Fitting a minibinder to the surface of a thioredoxin

The site on this thioredoxin family protein from Mycoplasmatota posed a mixed chemical problem. Tryptophan, proline and aliphatic side chains lay beside charged groups and exposed backbone, so a binder had to cover nonpolar surface without leaving polar atoms unpaired. All structures and outcomes described here were computed, and remain unverified by experiment.

Target sequence: MSVMLINTTKENIKNGLDSGIKILNFHASWCPPCKMLKPVLEELVEKQNIDIYRIDVDEDRDFAKEKQITSIPVTFIYKDGKEVTKLLGYMSYENLLNEINKIK

Starting binder, 90 residues: DFKEKVKRLLKELGLEAKEVSKVMLYFETYYRDGGERRTYRIFVREKEDGSFEVYYLSKRGEPFILGEFPDVEPLLHYLRWAVEVMRELQ

Computed backbone of the complex, before any changes:
């Protein structure tokens, strides 16, 4: 099954978070730790086949407000449509994978 | 004084800091997004507990925190890294 790192908005996610393990990430264009996290997310997509939706807080301010985003990056892990984990800041691939494995 | 240390570092990196208060300064920087240059105003603030935060303001004035640091030395290391990482030449 094809999986992707998808730069998008809340409206365009539609039902994409509703099943399985999915990741929702908030970022901005000038954000050094976000830039470091992007290749970690790409590796996760490639090796774990998890869809990841990336929201630019400057392009979807309403969604960032809804999720009460005050620092970036922020990574949410969803399981079957429910947010189960919120992770603040940069994380290595190994640490992020460990957090995902806790909810499987 | 963190402001003098931050100003010296930013000048070394080709940037000019502007003081806002006794506990805050900012610098402007640029980032190319699809060939268009965009300007960002990056704030550095000393918090009441003596730690530091780095953030920018959205067009509506909403702050987004990029990092927090317990002391000036990790703040300086972060600022150098951040400027270098965000430049296209890195």
């Amino acid at each position: 099954m094809s999986v992707m790192l998808i730069n998008t908005t809340k409206e365009n996610i539609k039902n994409g978070l509703d099943s399985g393990i999915k990741i929702l990430n908030f970022h901005a264009s000038w954000c050094p730790p976000c830039k470091m996290l992007k290749p970690v997310l790409e590796e996760l997509v490639e090796k774990q086949n998890i869809d990841i939706y990336r929201i630019d807080v400057d392009e979807d301010r309403d969604f960032a407000k809804e999720k009460q985003i005050t620092s970036i990056p922020v990574t949410f892990i969803y399981k079957d449509g429910k947010e189960v984990t919120k992770l603040l800041g940069y994380m290595s691939y190994e640490n992020l994978l460990n957090e995902i494995n806790k909810i499987k | 004084d963190f402001k003098e240390k931050v100003k010296r570092l930013l000048k070394e990196l080709g940037l000019e800091a502007k003081e806002v208060s006794k506990v805050m300064l900012y610098f402007e920087t640029y980032y190319r997004d699809g060939g268009e240059r965009r300007t960002y105003r990056i704030f550095v603030r000393e918090k009441e507990d003596g730690s530091f935060e780095v953030y920018y303001l959205s067009k509506r004035g909403e702050p987004f925190i990029l990092g927090e640091f317990p002391d000036v030395e990790p703040l300086l290391h972060y600022l150098r890294w951040a400027v270098e990482v965000m430049r296209e030449l890195q």

Each candidate was compared with the parent sequence, meaning the best design up to that point. Mutations always refer to the binder.

The first candidate, S58F with E62Q, was predicted to weaken binding greatly. Binder strand residues S58 and E62 had only grazed target D58 and R61, respectively. Added bulk or lost negative charge may have mattered, but no reliable pose emerged to show which.

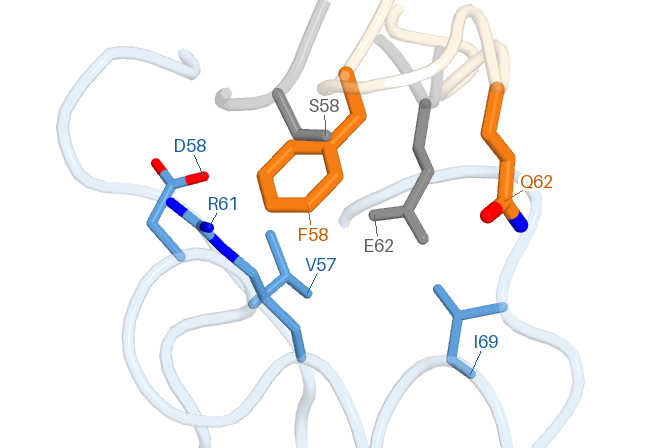
S58F and E62Q near target D58 and R61, with old side chains gray, new ones orange and target residues blue. Each close-up shows one of several predicted models, with close polar atoms joined by dashes; some don't hold up in repeat predictions, and the text doesn't count them.

P63H, F64H and I65H were together predicted to be severely damaging, and the binder could not be placed with confidence. In the parent's fifth strand, P63 had skimmed target T70, F64 had rested against V57, I69 and I72, and I65 had formed backbone hydrogen bonds with T70 and I72. Polar histidines probably suited this largely hydrophobic patch poorly.

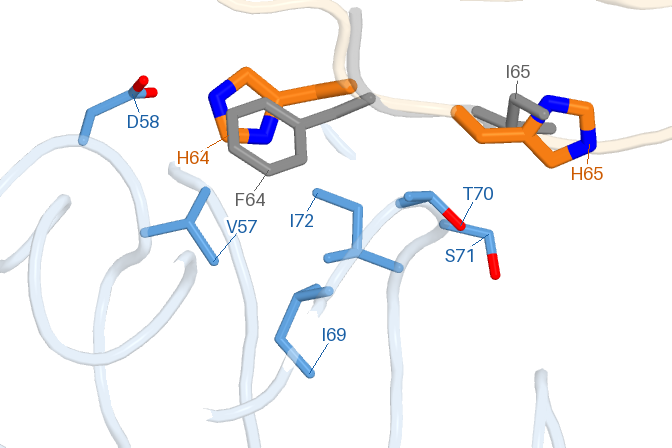
F64H and I65H, laid onto the parent's pose, near target I69, T70 and I72.

Y78F with V85P was predicted to weaken binding. In the binder's second helix, Y78 had brushed target P32 and P33, while V85 had no stable contact. The pose became uncertain, perhaps because proline disrupts helical hydrogen bonding.

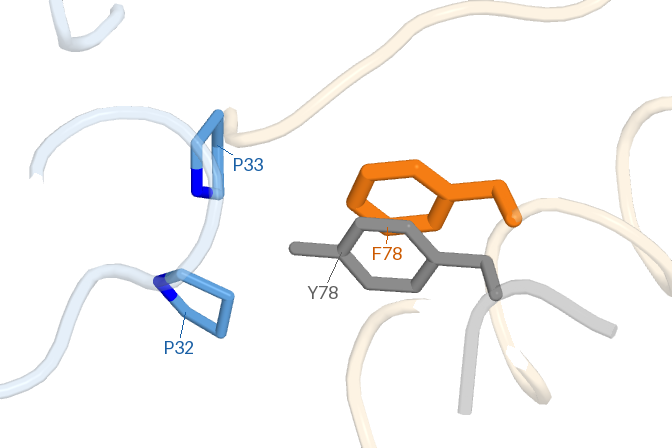
Y78F beside target P32 and P33.

Weaker binding was also predicted for Y56F with A82F. Binder Y56, in the fourth strand, had touched target A28 and hydrogen-bonded to D58. Lacking the hydroxyl, F56 lay against W30 and I72 instead. F82 added target W30 to its P32 contact, but binder T29 and M86 lost touch with W30 and K35, respectively.

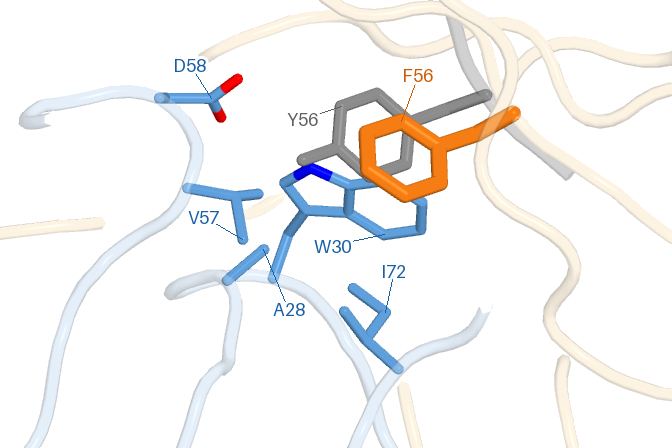
Y56F among target A28, W30, D58 and I72.

The pair Y56E and S58E was predicted to be highly damaging and gave no dependable pose. Both carboxylates were introduced near target D58, making charge repulsion a plausible cause.

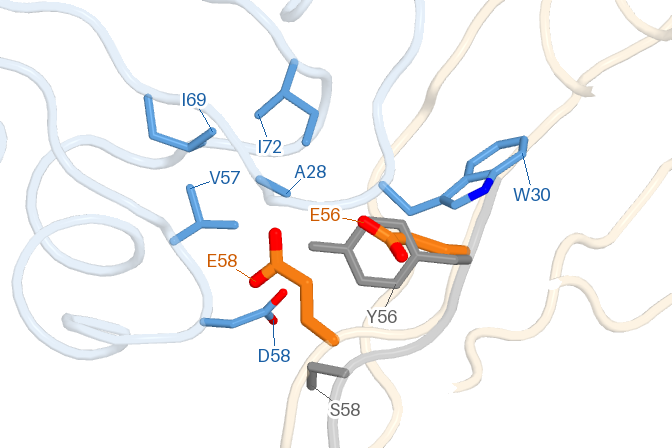
Y56E and S58E, laid onto the parent's pose, near target D58.

For E62M, P63D and L66R, the model predicted much weaker binding and no convincing arrangement. Binder E62 and P63 had been peripheral, but L66 had nestled against target W30, C31 and I72, where a charged arginine would probably be costly to bury.

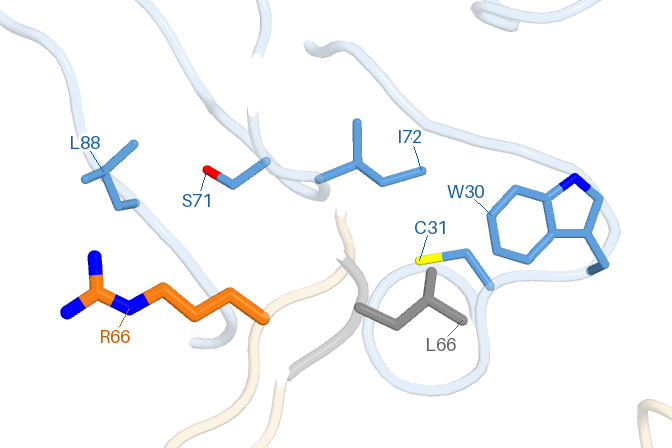
L66R near target W30, C31 and I72.

Y30V, Y56F and M86W were jointly predicted to be damaging. Binder position 30 gave up its faint contact with target W30, F56 traded the D58 hydrogen bond for contacts with W30, C31 and P32, and W86 kept only P32. The binder shifted, and its T29, I42 and L66 all left W30, a loss that new contacts elsewhere apparently did not repay.

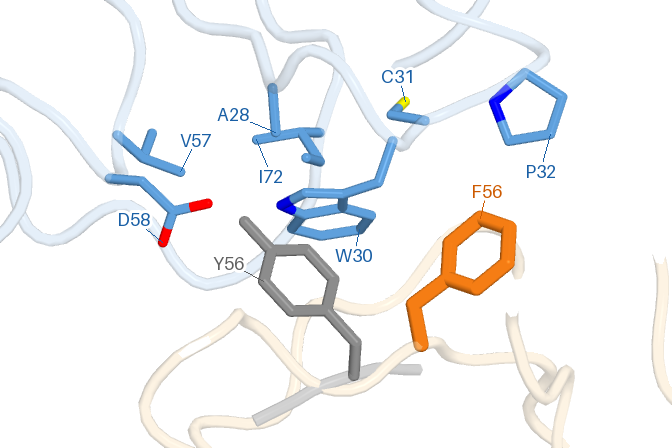
Y56F near target W30, C31, P32 and D58.

Combining D33A, F64Q and M86I was predicted to weaken binding sharply. Binder D33 had scarcely reached target S29, whereas F64 had covered the aliphatic patch and M86 had spanned W30, P32 and K35. A polar amide at 64 was a likely liability, although no trustworthy pose was available.

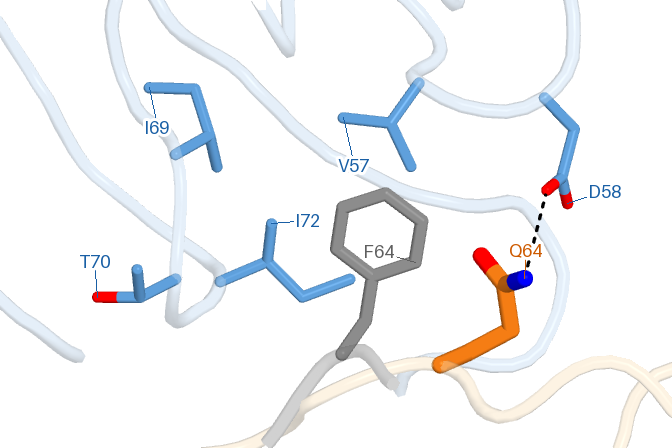
F64Q near target V57, I69 and I72.

S58I with M86P was predicted to be very damaging, leaving the pose unresolved. Isoleucine put a nonpolar group near target D58, while proline removed the methionine lying across W30, P32 and K35 and may have distorted the helix.

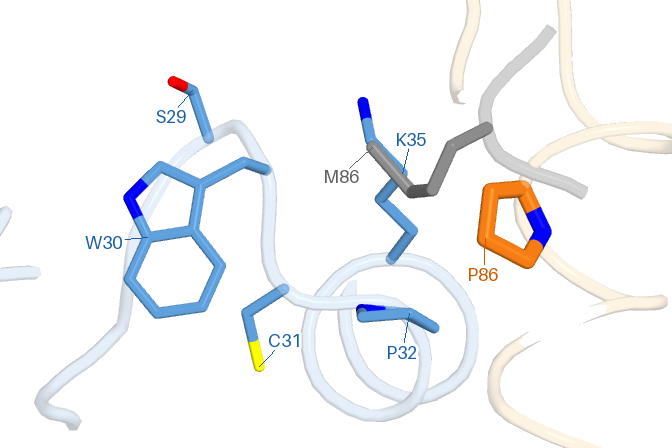
M86P near target W30, P32 and K35.

Y31F, H77A and L89F were predicted to strengthen binding, and this candidate became the parent sequence. Binder F31 retained the tyrosine's contacts with target S29 and W30 and added K35. F89, in the terminal loop, also reached K35, where leucine had made no lasting contact. The rings may have covered the lysine's hydrocarbon stem. Position 77 stayed off the interface, and binder D33 gained a hydrogen bond to S29.

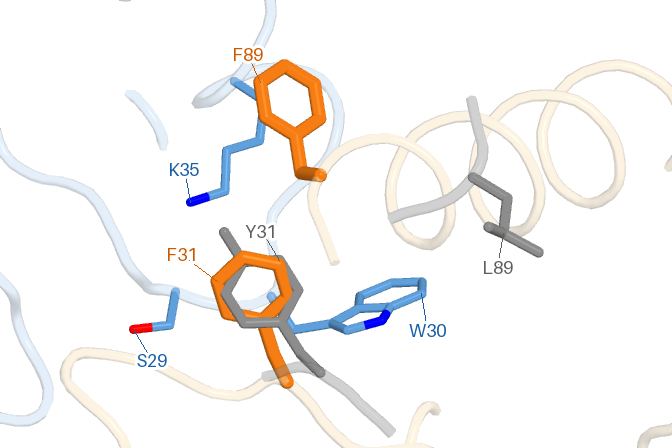
Y31F and L89F near target S29, W30 and K35.

Y56A with Y78F was predicted to be strongly advantageous, and both mutations were carried forward. Binder Y56 had engaged target A28, D58 and I72, whereas A56 touched only W30, and F78 settled against P33. Binder Y40 now hydrogen-bonded to the W30 backbone, and the K59 backbone to D58. These gains apparently outweighed the lost T29–W30, F31–K35 and D33–S29 contacts (binder residue first). The small alanine may have let the surfaces seat more closely.

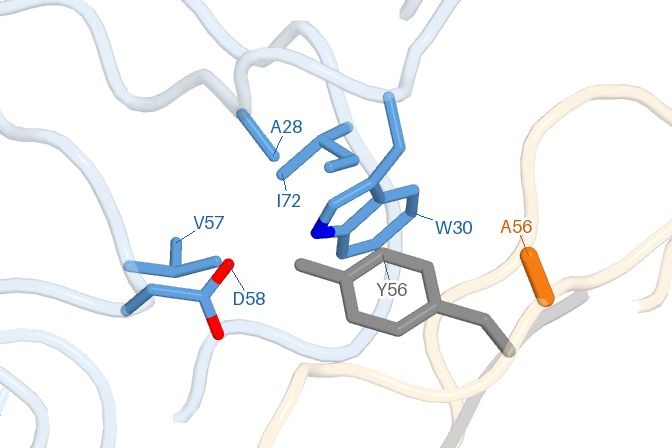
Y56A near target A28, W30, D58 and I72.

A large loss of binding was predicted for K59N, F64Y and F78L. Binder N59 added a hydrogen bond to target D58 and Y64 kept the phenylalanine's neighbors, but L78 no longer reached P33. The hydrogen bonds from binder Y40 to W30 and from I65 to S71 also disappeared. An extra polar contact was thus no guarantee of improvement.

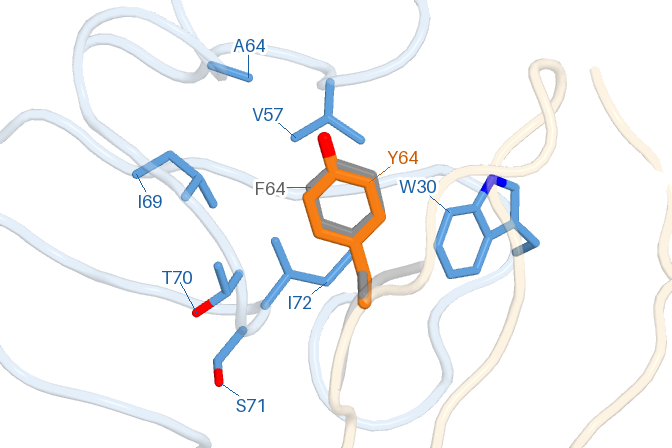
F64Y among target W30, V57, I69 and I72.

Y40G with F64L was predicted to be damaging. Glycine, in the third strand, removed both the ring contact and the hydrogen bond with target W30. L64 touched the same residues as F64, yet binder E62 lost its salt bridge to K65, and I65 its bond to S71.

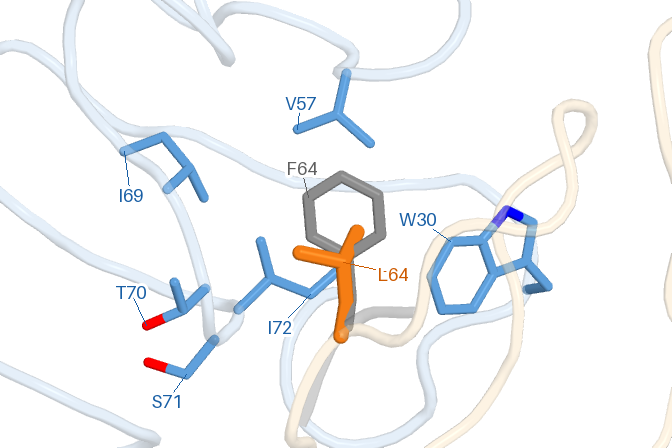
F64L among target W30, V57, I69 and I72.

A56Y with R60S was predicted to weaken binding substantially. Serine relieved the like-charge pairing of binder R60 with target R61. However, the restored tyrosine returned to A28, D58 and I72, and the hydrogen bonds made by binder Y40 and K59 vanished. This reversal, with F78 still present, suggested that position 56 governed how the binder sat, although R60S could have contributed.

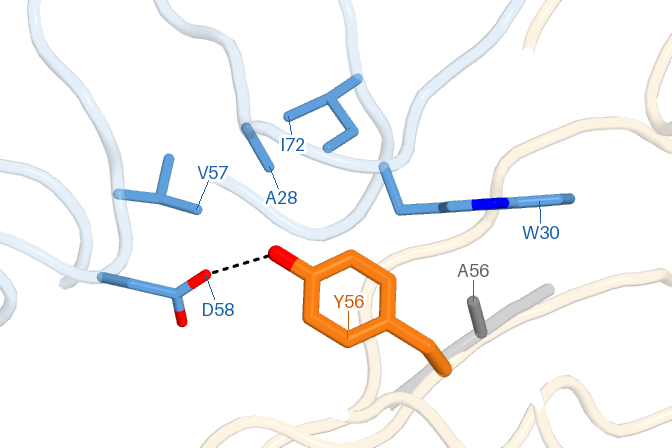
A56Y near target A28, D58 and I72.

Y40M, A56P and A82I were predicted to be severely damaging. All three kept their nonpolar contacts, with target W30 for positions 40 and 56 and P32 for 82, but methionine could not reproduce the tyrosine's hydrogen bond. The binder's K59 backbone bond to D58 and E62 salt bridge to K65 were also lost, possibly because proline strained the strand.

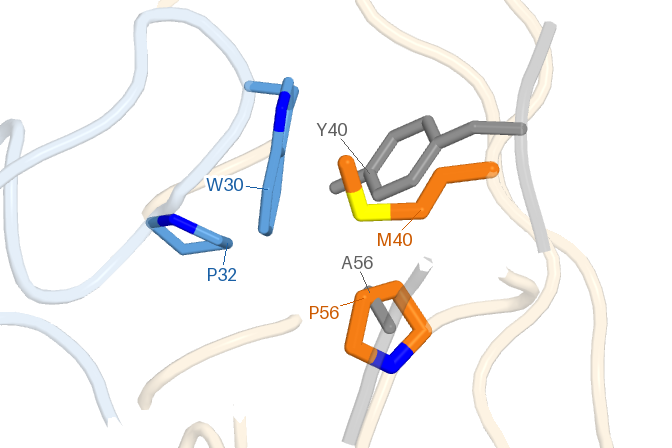
Y40M and A56P near target W30 and P32.

F31L, Y40W and I65N were predicted to weaken binding. Binder L31 kept target W30 but lost S29, while W40 preserved the hydrogen bond to W30 and added P32. N65 maintained backbone pairing with T70 and I72 but lost the bond to S71. These modest changes did not clearly explain the outcome.

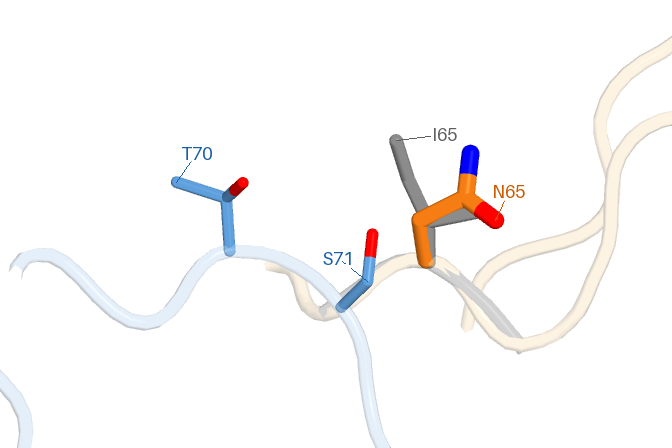
I65N beside target T70 and S71.

The best design carried Y31F, Y56A, H77A, Y78F and L89F. It was predicted to bind far more strongly than the starting binder, with a confidently modelled interface.

Final sequence: DFKEKVKRLLKELGLEAKEVSKVMLYFETYFRDGGERRTYRIFVREKEDGSFEVYALSKRGEPFILGEFPDVEPLLAFLRWAVEVMREFQ

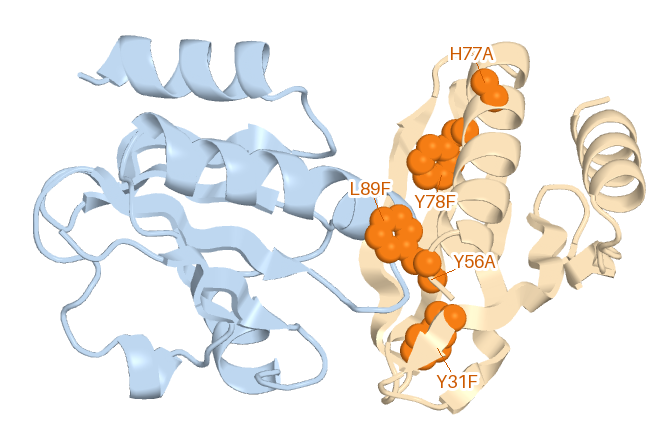
The final complex, with the target pale blue, the binder pale orange and the mutated side chains as orange spheres.

Because mutations came in groups, individual preferences remained inferences. The predictions favored surrounding target W30 with binder F31, a small alanine at 56, and a tyrosine at 40 able to bond to its backbone. They favored hydrophobic F64 and L66 against the patch around target I72, with I65 pairing backbone to backbone. Nonpolar F78, W81, A82, V85, M86 and F89 covered the target stretch from P32 to M36. At the polar edge, the binder's K59 backbone met D58, and acidic E62 paired with R61 and K65. The predictions disfavored candidates with bulk at 56, acids near target D58, polar or charged side chains at 64 and 66, or new prolines in the contacting helix and strand.